The target is an acyl carrier protein from Actinomycetes.

Target sequence: MSEEQWSAAFREILIRHLPMAEAMVEPDAALAGLGLDSLGTVNLVLELEDSLGVSIPDELLVRETFLSAATLWTAVSGLLMEPGHT

Starting nanobody, numbered sequentially along the chain: QVQLQESGGGLVQAGGSLRLSCAASGGTSGIWIFAWFRQAPGKAREFAAGINEPLGLTDYEDSVKGRFTISRDNAKNTMYLQMNSLKPEDTAVYYCAALDFSVLRAHGTGVEFFYWGKGTQVTVSS

Predicted structure:
């Protein structure tokens, strides 16, 4: 399976936290514009870490990471490819 | 460990403005979110405005959007809520709150991670 398959789990999680999102989230769409709010980011990070078995370092928990689905996926997928991820 | 102290509440005529302040002290390094909640008489406490410090996100409840502005002065470790165009419906006790995400990530909900101030009354007369 391509990168698309492991991104399906990520997309499913992301959509649950975007009340303004349709069935599909465009990679470049601003997450704040899709309804991601302050508390929503807390819940999103918790679910990503639990479901995907990653621990997102504080250095990646910055504004730039949460701009779009693509930027967030770049951070998460980098962790999934690292040795020692759980 | 985090202590929050609100100020700036009071009585104001409809159409007026108030600025609330929330000074934070103690171990604030793990705080991701500072927020204002409000509780009108006979109603549940509800989210009004929030700021996610590391992510630079701000968000507002629909009924206050465009009228309220949350901001932070990093040098003073103080959060503000500028409230303009106040309406009688804005009458409530306003609570400052903080979420320590480092505690939440490390210990889950079994350890206190959400801190509250004591509240400040805002009364808007018609």
């Amino acid at each position: 399976m391509s990168e698309e398959q492991w991104s399906a789990a990520f997309r499913e999680i992301l959509i649950r936290h975007l009340p303004m999102a349709e069935a599909m989230v465009e990679p470049d769409a601003a997450l704040a514009g899709l309804g991601l709010d302050s508390l929503g980011t807390v819940n999103l990070v918790l679910e990503l870490e639990d479901s995907l078995g990653v621990s997102i370092p504080d250095e990646l928990l910055v504004r730039e990471t949460f701009l779009s689905a693509a930027t967030l996926w770049t951070a998460v997928s980098g962790l999934l490819m690292e040795p020692g991820h759980t | 460990q985090v202590q929050l102290q609100e100020s700036g509440g009071g009585l104001v005529q409809a159409g007026g403005s108030l600025r609330l302040s929330c000074a934070a002290s103690g171990g604030t390094s793990g705080i991701w979110i500072f927020a204002w909640f409000r509780q009108a008489p006979g109603k549940a406490r509800e989210f009004a405005a929030g700021i996610n410090e590391p992510l630079g996100l701000t968000d507002y409840e629909d009924s206050v959007k465009g009228r309220f502005t949350i901001s932070r002065d990093n040098a003073k470790n103080t959060m503000y809520l500028q409230m303009n165009s106040l309406k009688p419906e804005d009458t409530a006790v306003y609570y400052c709150a903080a979420l320590d995400f480092s505690v939440l990530r490390a210990h889950g909900t079994g350890v206190e991670f959400f801190y509250w101030g004591k509240g400040t009354q805002v009364t808007v007369s018609s």

All structures and binding outcomes described here are computed predictions, not measurements.

The first mutant of the starting nanobody carries I33->M, N52->D and R105->F. On the target, I33 contacts S38, L39 and V42, N52 hydrogen-bonds to T41, and R105 forms salt bridges with E49 and D58. The combination is predicted to diminish binding, and no reliable complex emerges. Phenylalanine cannot pair with acidic residues, so the loss of those bridges is a plausible cause.

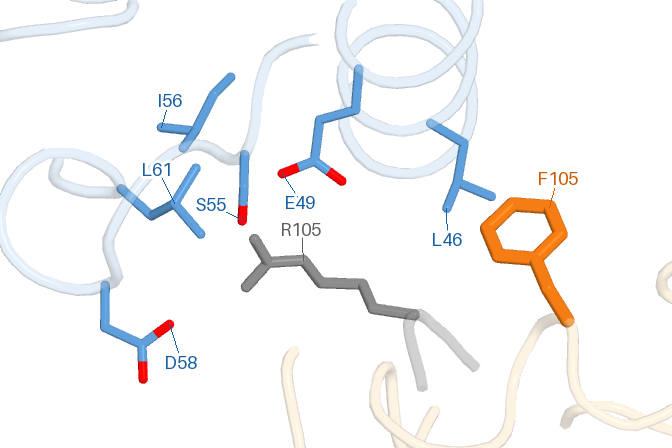
R105->F overlaid on the parent's pose near target E49, I56 and D58, with the old side chain gray, the new one orange and target residues blue. Only one of the repeated predictions is pictured each time, with dashes for its possible hydrogen bonds; a bond that most other predictions lack is treated as absent in the text.

The next replacements are I33->S, L55->Y and D59->L. Besides the I33 contacts, they affect L55, which rests against target T41, V62, R63 and F66, and D59, which hydrogen-bonds to target S38. Together they are predicted to diminish binding. The placement is uncertain, but serine offers less nonpolar surface and leucine cannot keep the side-chain hydrogen bonds.

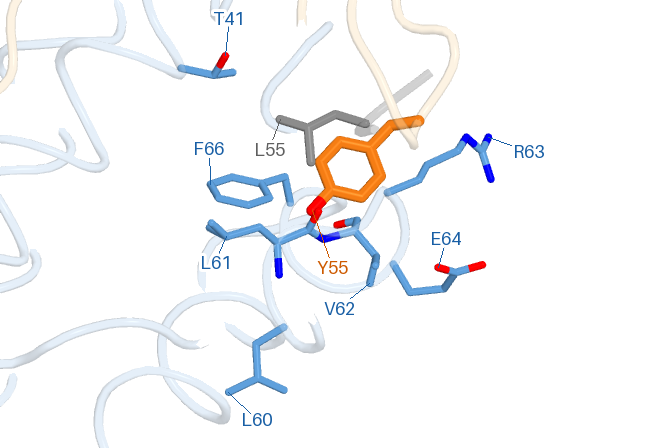
L55->Y overlaid on the parent's pose beside target T41, V62, R63 and F66.

Another mutant combines W32->F, I51->F and L99->Y. W32 lies against target T41, V42 and L61, I51 grazes S38, and L99 meets V42. This set is predicted to diminish binding and gives no dependable pose. Larger rings at 51 and 99 may crowd the site.

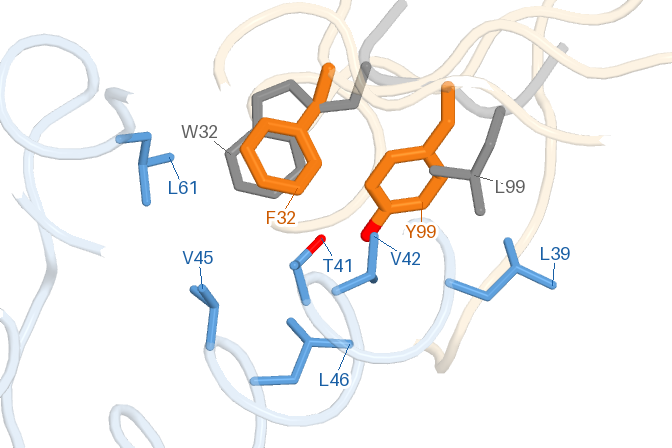
W32->F and L99->Y near target T41, V42 and L61.

L99->R and F101->L alter two CDR3 residues that share target V42, with F101 also covering V45 and L46. The pair is predicted to diminish binding. The model cannot settle on an orientation, possibly because arginine brings a charge to a nonpolar patch.

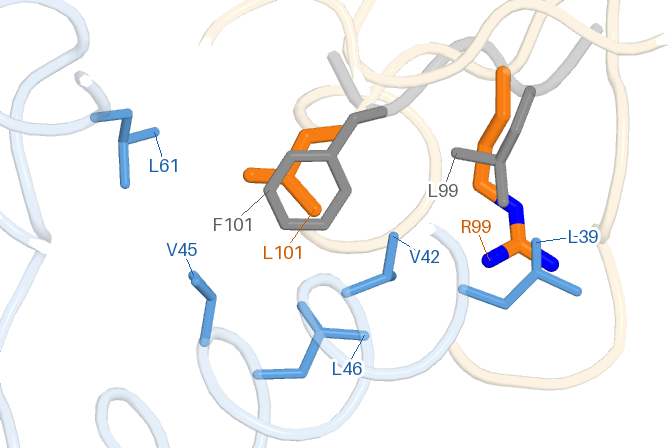
F101->L and L99->R beside target V42, V45 and L46.

L55->K, D59->P and F101->Y change the residues facing target V62 and F66, S38, and V42 through L46, respectively. These too are predicted to diminish binding, with no trustworthy pose. Lysine may suit its nonpolar neighbors poorly, and proline gives up aspartate's hydrogen bonds.

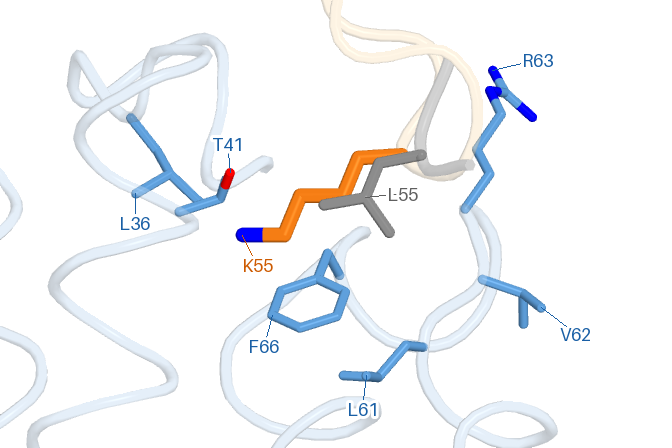
L55->K overlaid on the parent's pose near target T41, V62, R63 and F66.

I51->H and D59->R both replace neighbors of target S38, and D59 also sits close to the like charge of target D37. The mutant is predicted to diminish binding. Its contacts cannot be read reliably, but the short aspartate's fit may matter more than relieving the repulsion.

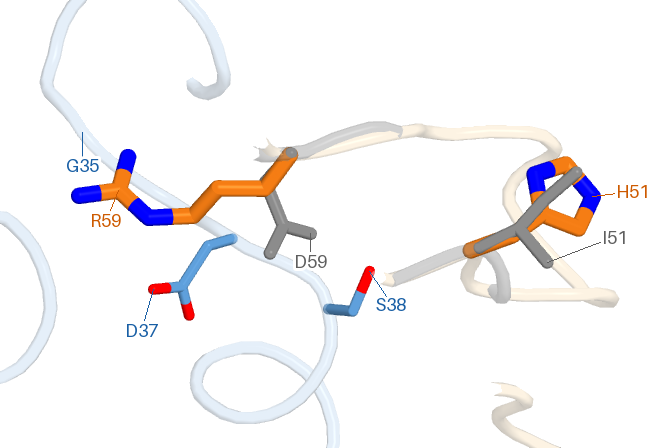
D59->R and I51->H overlaid on the parent's pose near target D37 and S38.

W32->F returns with P54->K. W32 contacts target T41, V42 and L61, while P54 only skims L61, V62 and R63. The pair is predicted to boost binding and becomes the parent. F32 retains V42 and L61, and K54 makes a backbone-to-backbone hydrogen bond with target R63. Binder F47 gains target L39 and binder L57 gains D37 and S38, although N52 loses its contacts. Removing proline may let CDR2 settle differently, but neither replacement is tested alone.

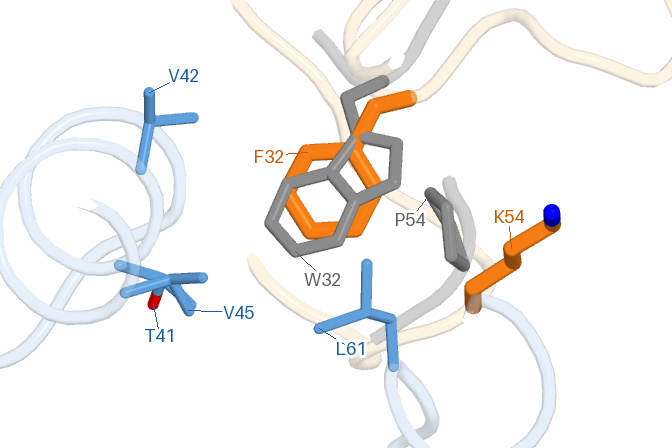
W32->F and P54->K, with target T41, V42, V45 and L61.

On this parent, F32->M, I33->Q and D59->L replace the ring against target V42 and L61 and two residues beside S38 and L39. The set is predicted to diminish binding sharply. No credible pose remains, perhaps because nonpolar contact at 33 and hydrogen bonding at 59 are disrupted together.

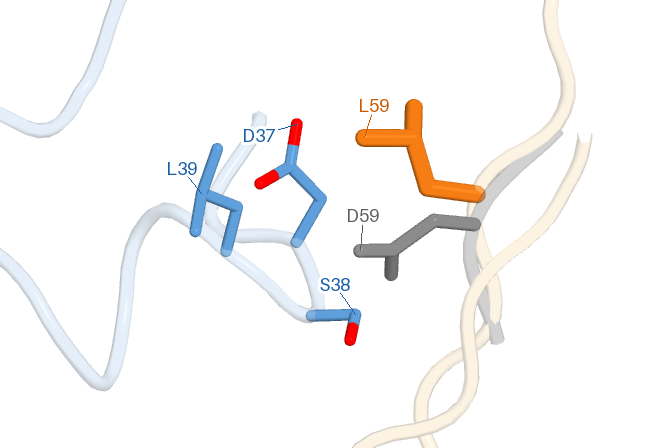
D59->L beside target D37, S38 and L39.

The following mutant has E53->W, L55->V and F101->L. E53 has no lasting target contact, L55 touches target T41, V62 and F66, and F101 covers V42, V45, L46 and L61. These replacements are predicted to boost binding, and all are carried forward. W53 makes no steady contact, V55 keeps V62 and F66, and L101 only brushes its neighbors. Binder F32 and N52 regain target T41, while a few contacts at S38 and L39 disappear. The smaller side chains may let the loops seat better. F101->L also appeared with L99->R, which casts suspicion on that arginine, although the parent differed.

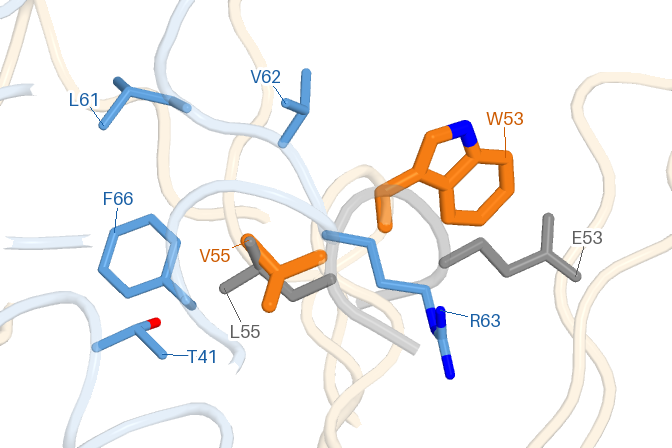
L55->V and E53->W, with target T41, V62 and F66.

G50->V, L57->R and D59->E all lie in CDR2. G50 grazes target S38, L57 contacts L36 and D37, and D59 hydrogen-bonds to the L39 backbone. The trio is predicted to diminish binding greatly. The nanobody shifts, with R57 reaching target A32 and E59 bonding to S38, while binder F47 and N52 lose their contacts. Added bulk probably displaces the loop.

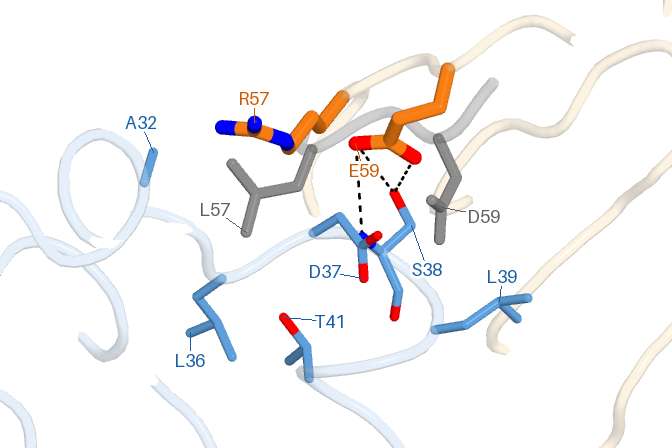
L57->R and D59->E near target A32, L36, D37 and S38.

G50->E and L104->A change the glycine near target S38 and a leucine lying against target L46. This pairing is predicted to diminish binding markedly. E50 bonds to the target's L39 backbone but approaches the negative D37, A104 hardly reaches L46, and binder F47 loses L39. Repulsion and reduced nonpolar contact may outweigh the new bonding.

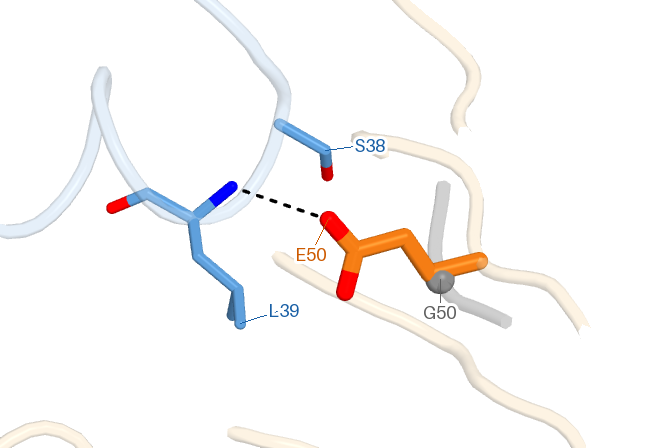
G50->E beside target S38 and L39.

F32->P and L101->Y replace the ring on target T41, V42 and L61 and the leucine loosely adjoining V42, V45, L46 and L61. They are predicted to diminish binding substantially. P32 has no stable contact, while Y101 takes up V42 and L61 and binder R105 gains a salt bridge to target D58. These gains apparently cannot make up for the missing ring at 32.

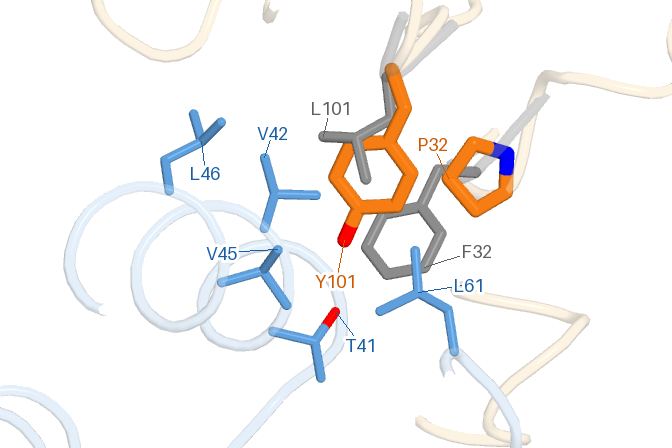
L101->Y and F32->P near target T41, V42 and L61.

In the mutant with F34->M, L104->V and F114->N, only L104 has a steady target contact, with L46. The set is predicted to boost binding and becomes the parent. V104 keeps L46, while M34 and N114 form no lasting contacts. Binder T58 loses a backbone hydrogen bond to target S38, and D59 loses some contact with L39. The contacts do not explain the gain.

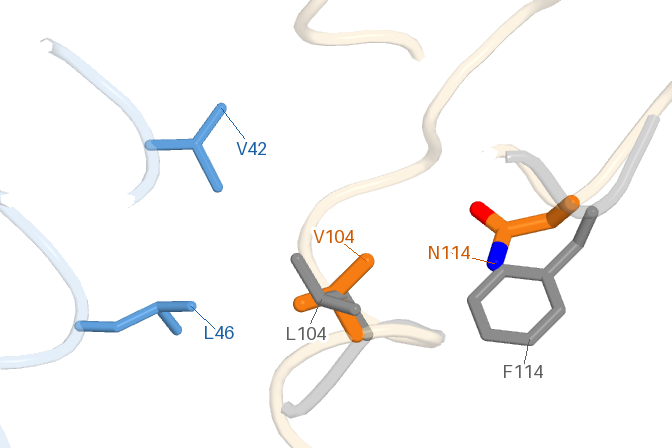
L104->V and F114->N, with target V42 and L46.

I51->L and V55->P change a residue just touching target S38 and one set against V62 and F66. The two are predicted to diminish binding considerably. L51 still grazes S38, P55 adds target L61, and other binder residues gain contacts. Those additions do not account for the result, though proline may strain the loop.

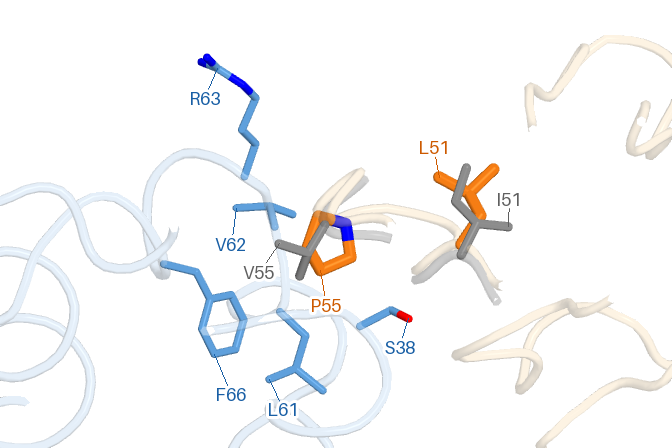
V55->P and I51->L near target S38, L61, V62 and F66.

L101->H, R105->P and G110->L all fall in CDR3. L101 and G110 lightly touch target L46, while R105 pairs with E49 and hydrogen-bonds to the I56 backbone. This mutant is predicted to diminish binding severely and has no reliable pose. Proline cannot supply either arginine interaction and may also distort the loop.

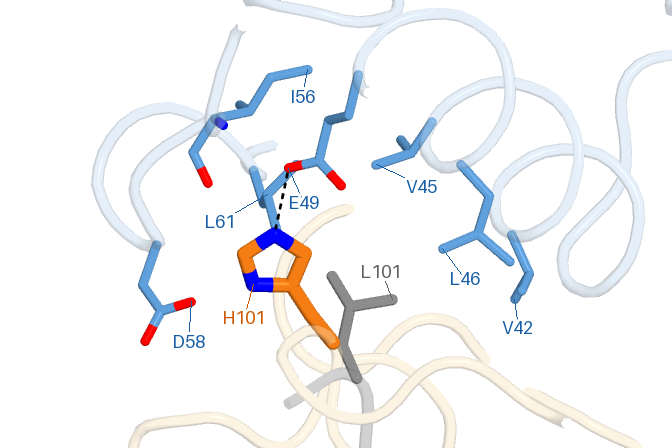
L101->H near target V45, L46 and L61.

G50->S, I51->F and V55->T replace two residues that skim target S38 and the valine against V62 and F66. The combination is predicted to diminish binding strongly. S50 gains a hydrogen bond to S38 and F51 still only grazes it, while T55 keeps F66 but loses V62. Threonine's hydroxyl may suit this patch poorly, or the added bulk at 50 and 51 may disturb CDR2.

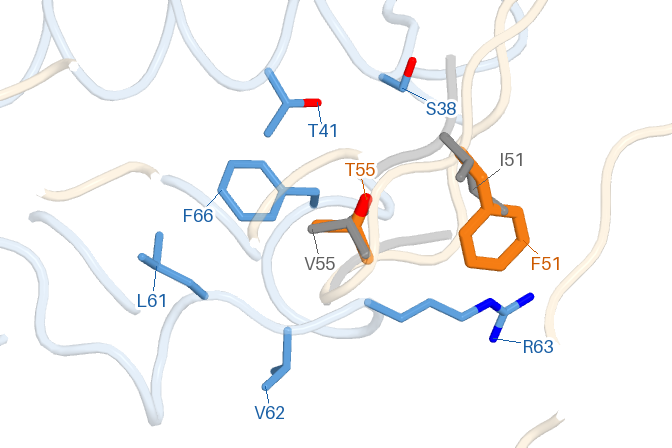
V55->T and I51->F near target S38, V62 and F66.

The best design carries W32->F, F34->M, E53->W, P54->K, L55->V, F101->L, L104->V and F114->N. It is predicted to bind far better than the starting nanobody, with moderate confidence in the modelled interface.

Best design: QVQLQESGGGLVQAGGSLRLSCAASGGTSGIFIMAWFRQAPGKAREFAAGINWKVGLTDYEDSVKGRFTISRDNAKNTMYLQMNSLKPEDTAVYYCAALDLSVVRAHGTGVEFNYWGKGTQVTVSS

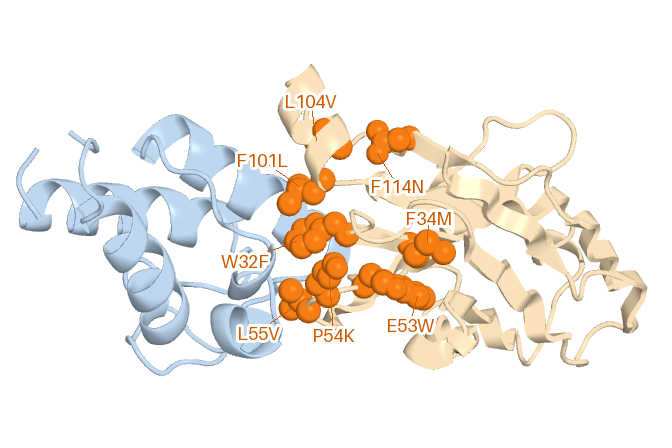
The final complex, with the target pale blue, the binder pale orange and side chains that differ from the start as orange spheres.

The predictions favor nonpolar cover over the target's L39, V42, L46, L61, V62 and F66. Binder F32 supplies a ring against T41, V42 and L61, while aliphatic I33, L99 and V111 surround V42, and F47 and F113 meet L39. Modest aliphatic side chains suit position 55 against V62 and F66, position 57 against L36 and D37, and positions 101 and 104 near L46. At the edges, the models favor polar partners: N52 for target T41, and positively charged R105 for target E49 and the I56 backbone.

The predictions also favor keeping G50, I51 and D59 near target S38, despite D59's proximity to the acidic D37. They disfavor added bulk there, polar or charged residues at 33, 55 and 99, and proline at 32, 55, 59 or 105. Every mutant combines replacements, so these single-position preferences are inferences, and extra contacts alone do not ensure better predicted binding.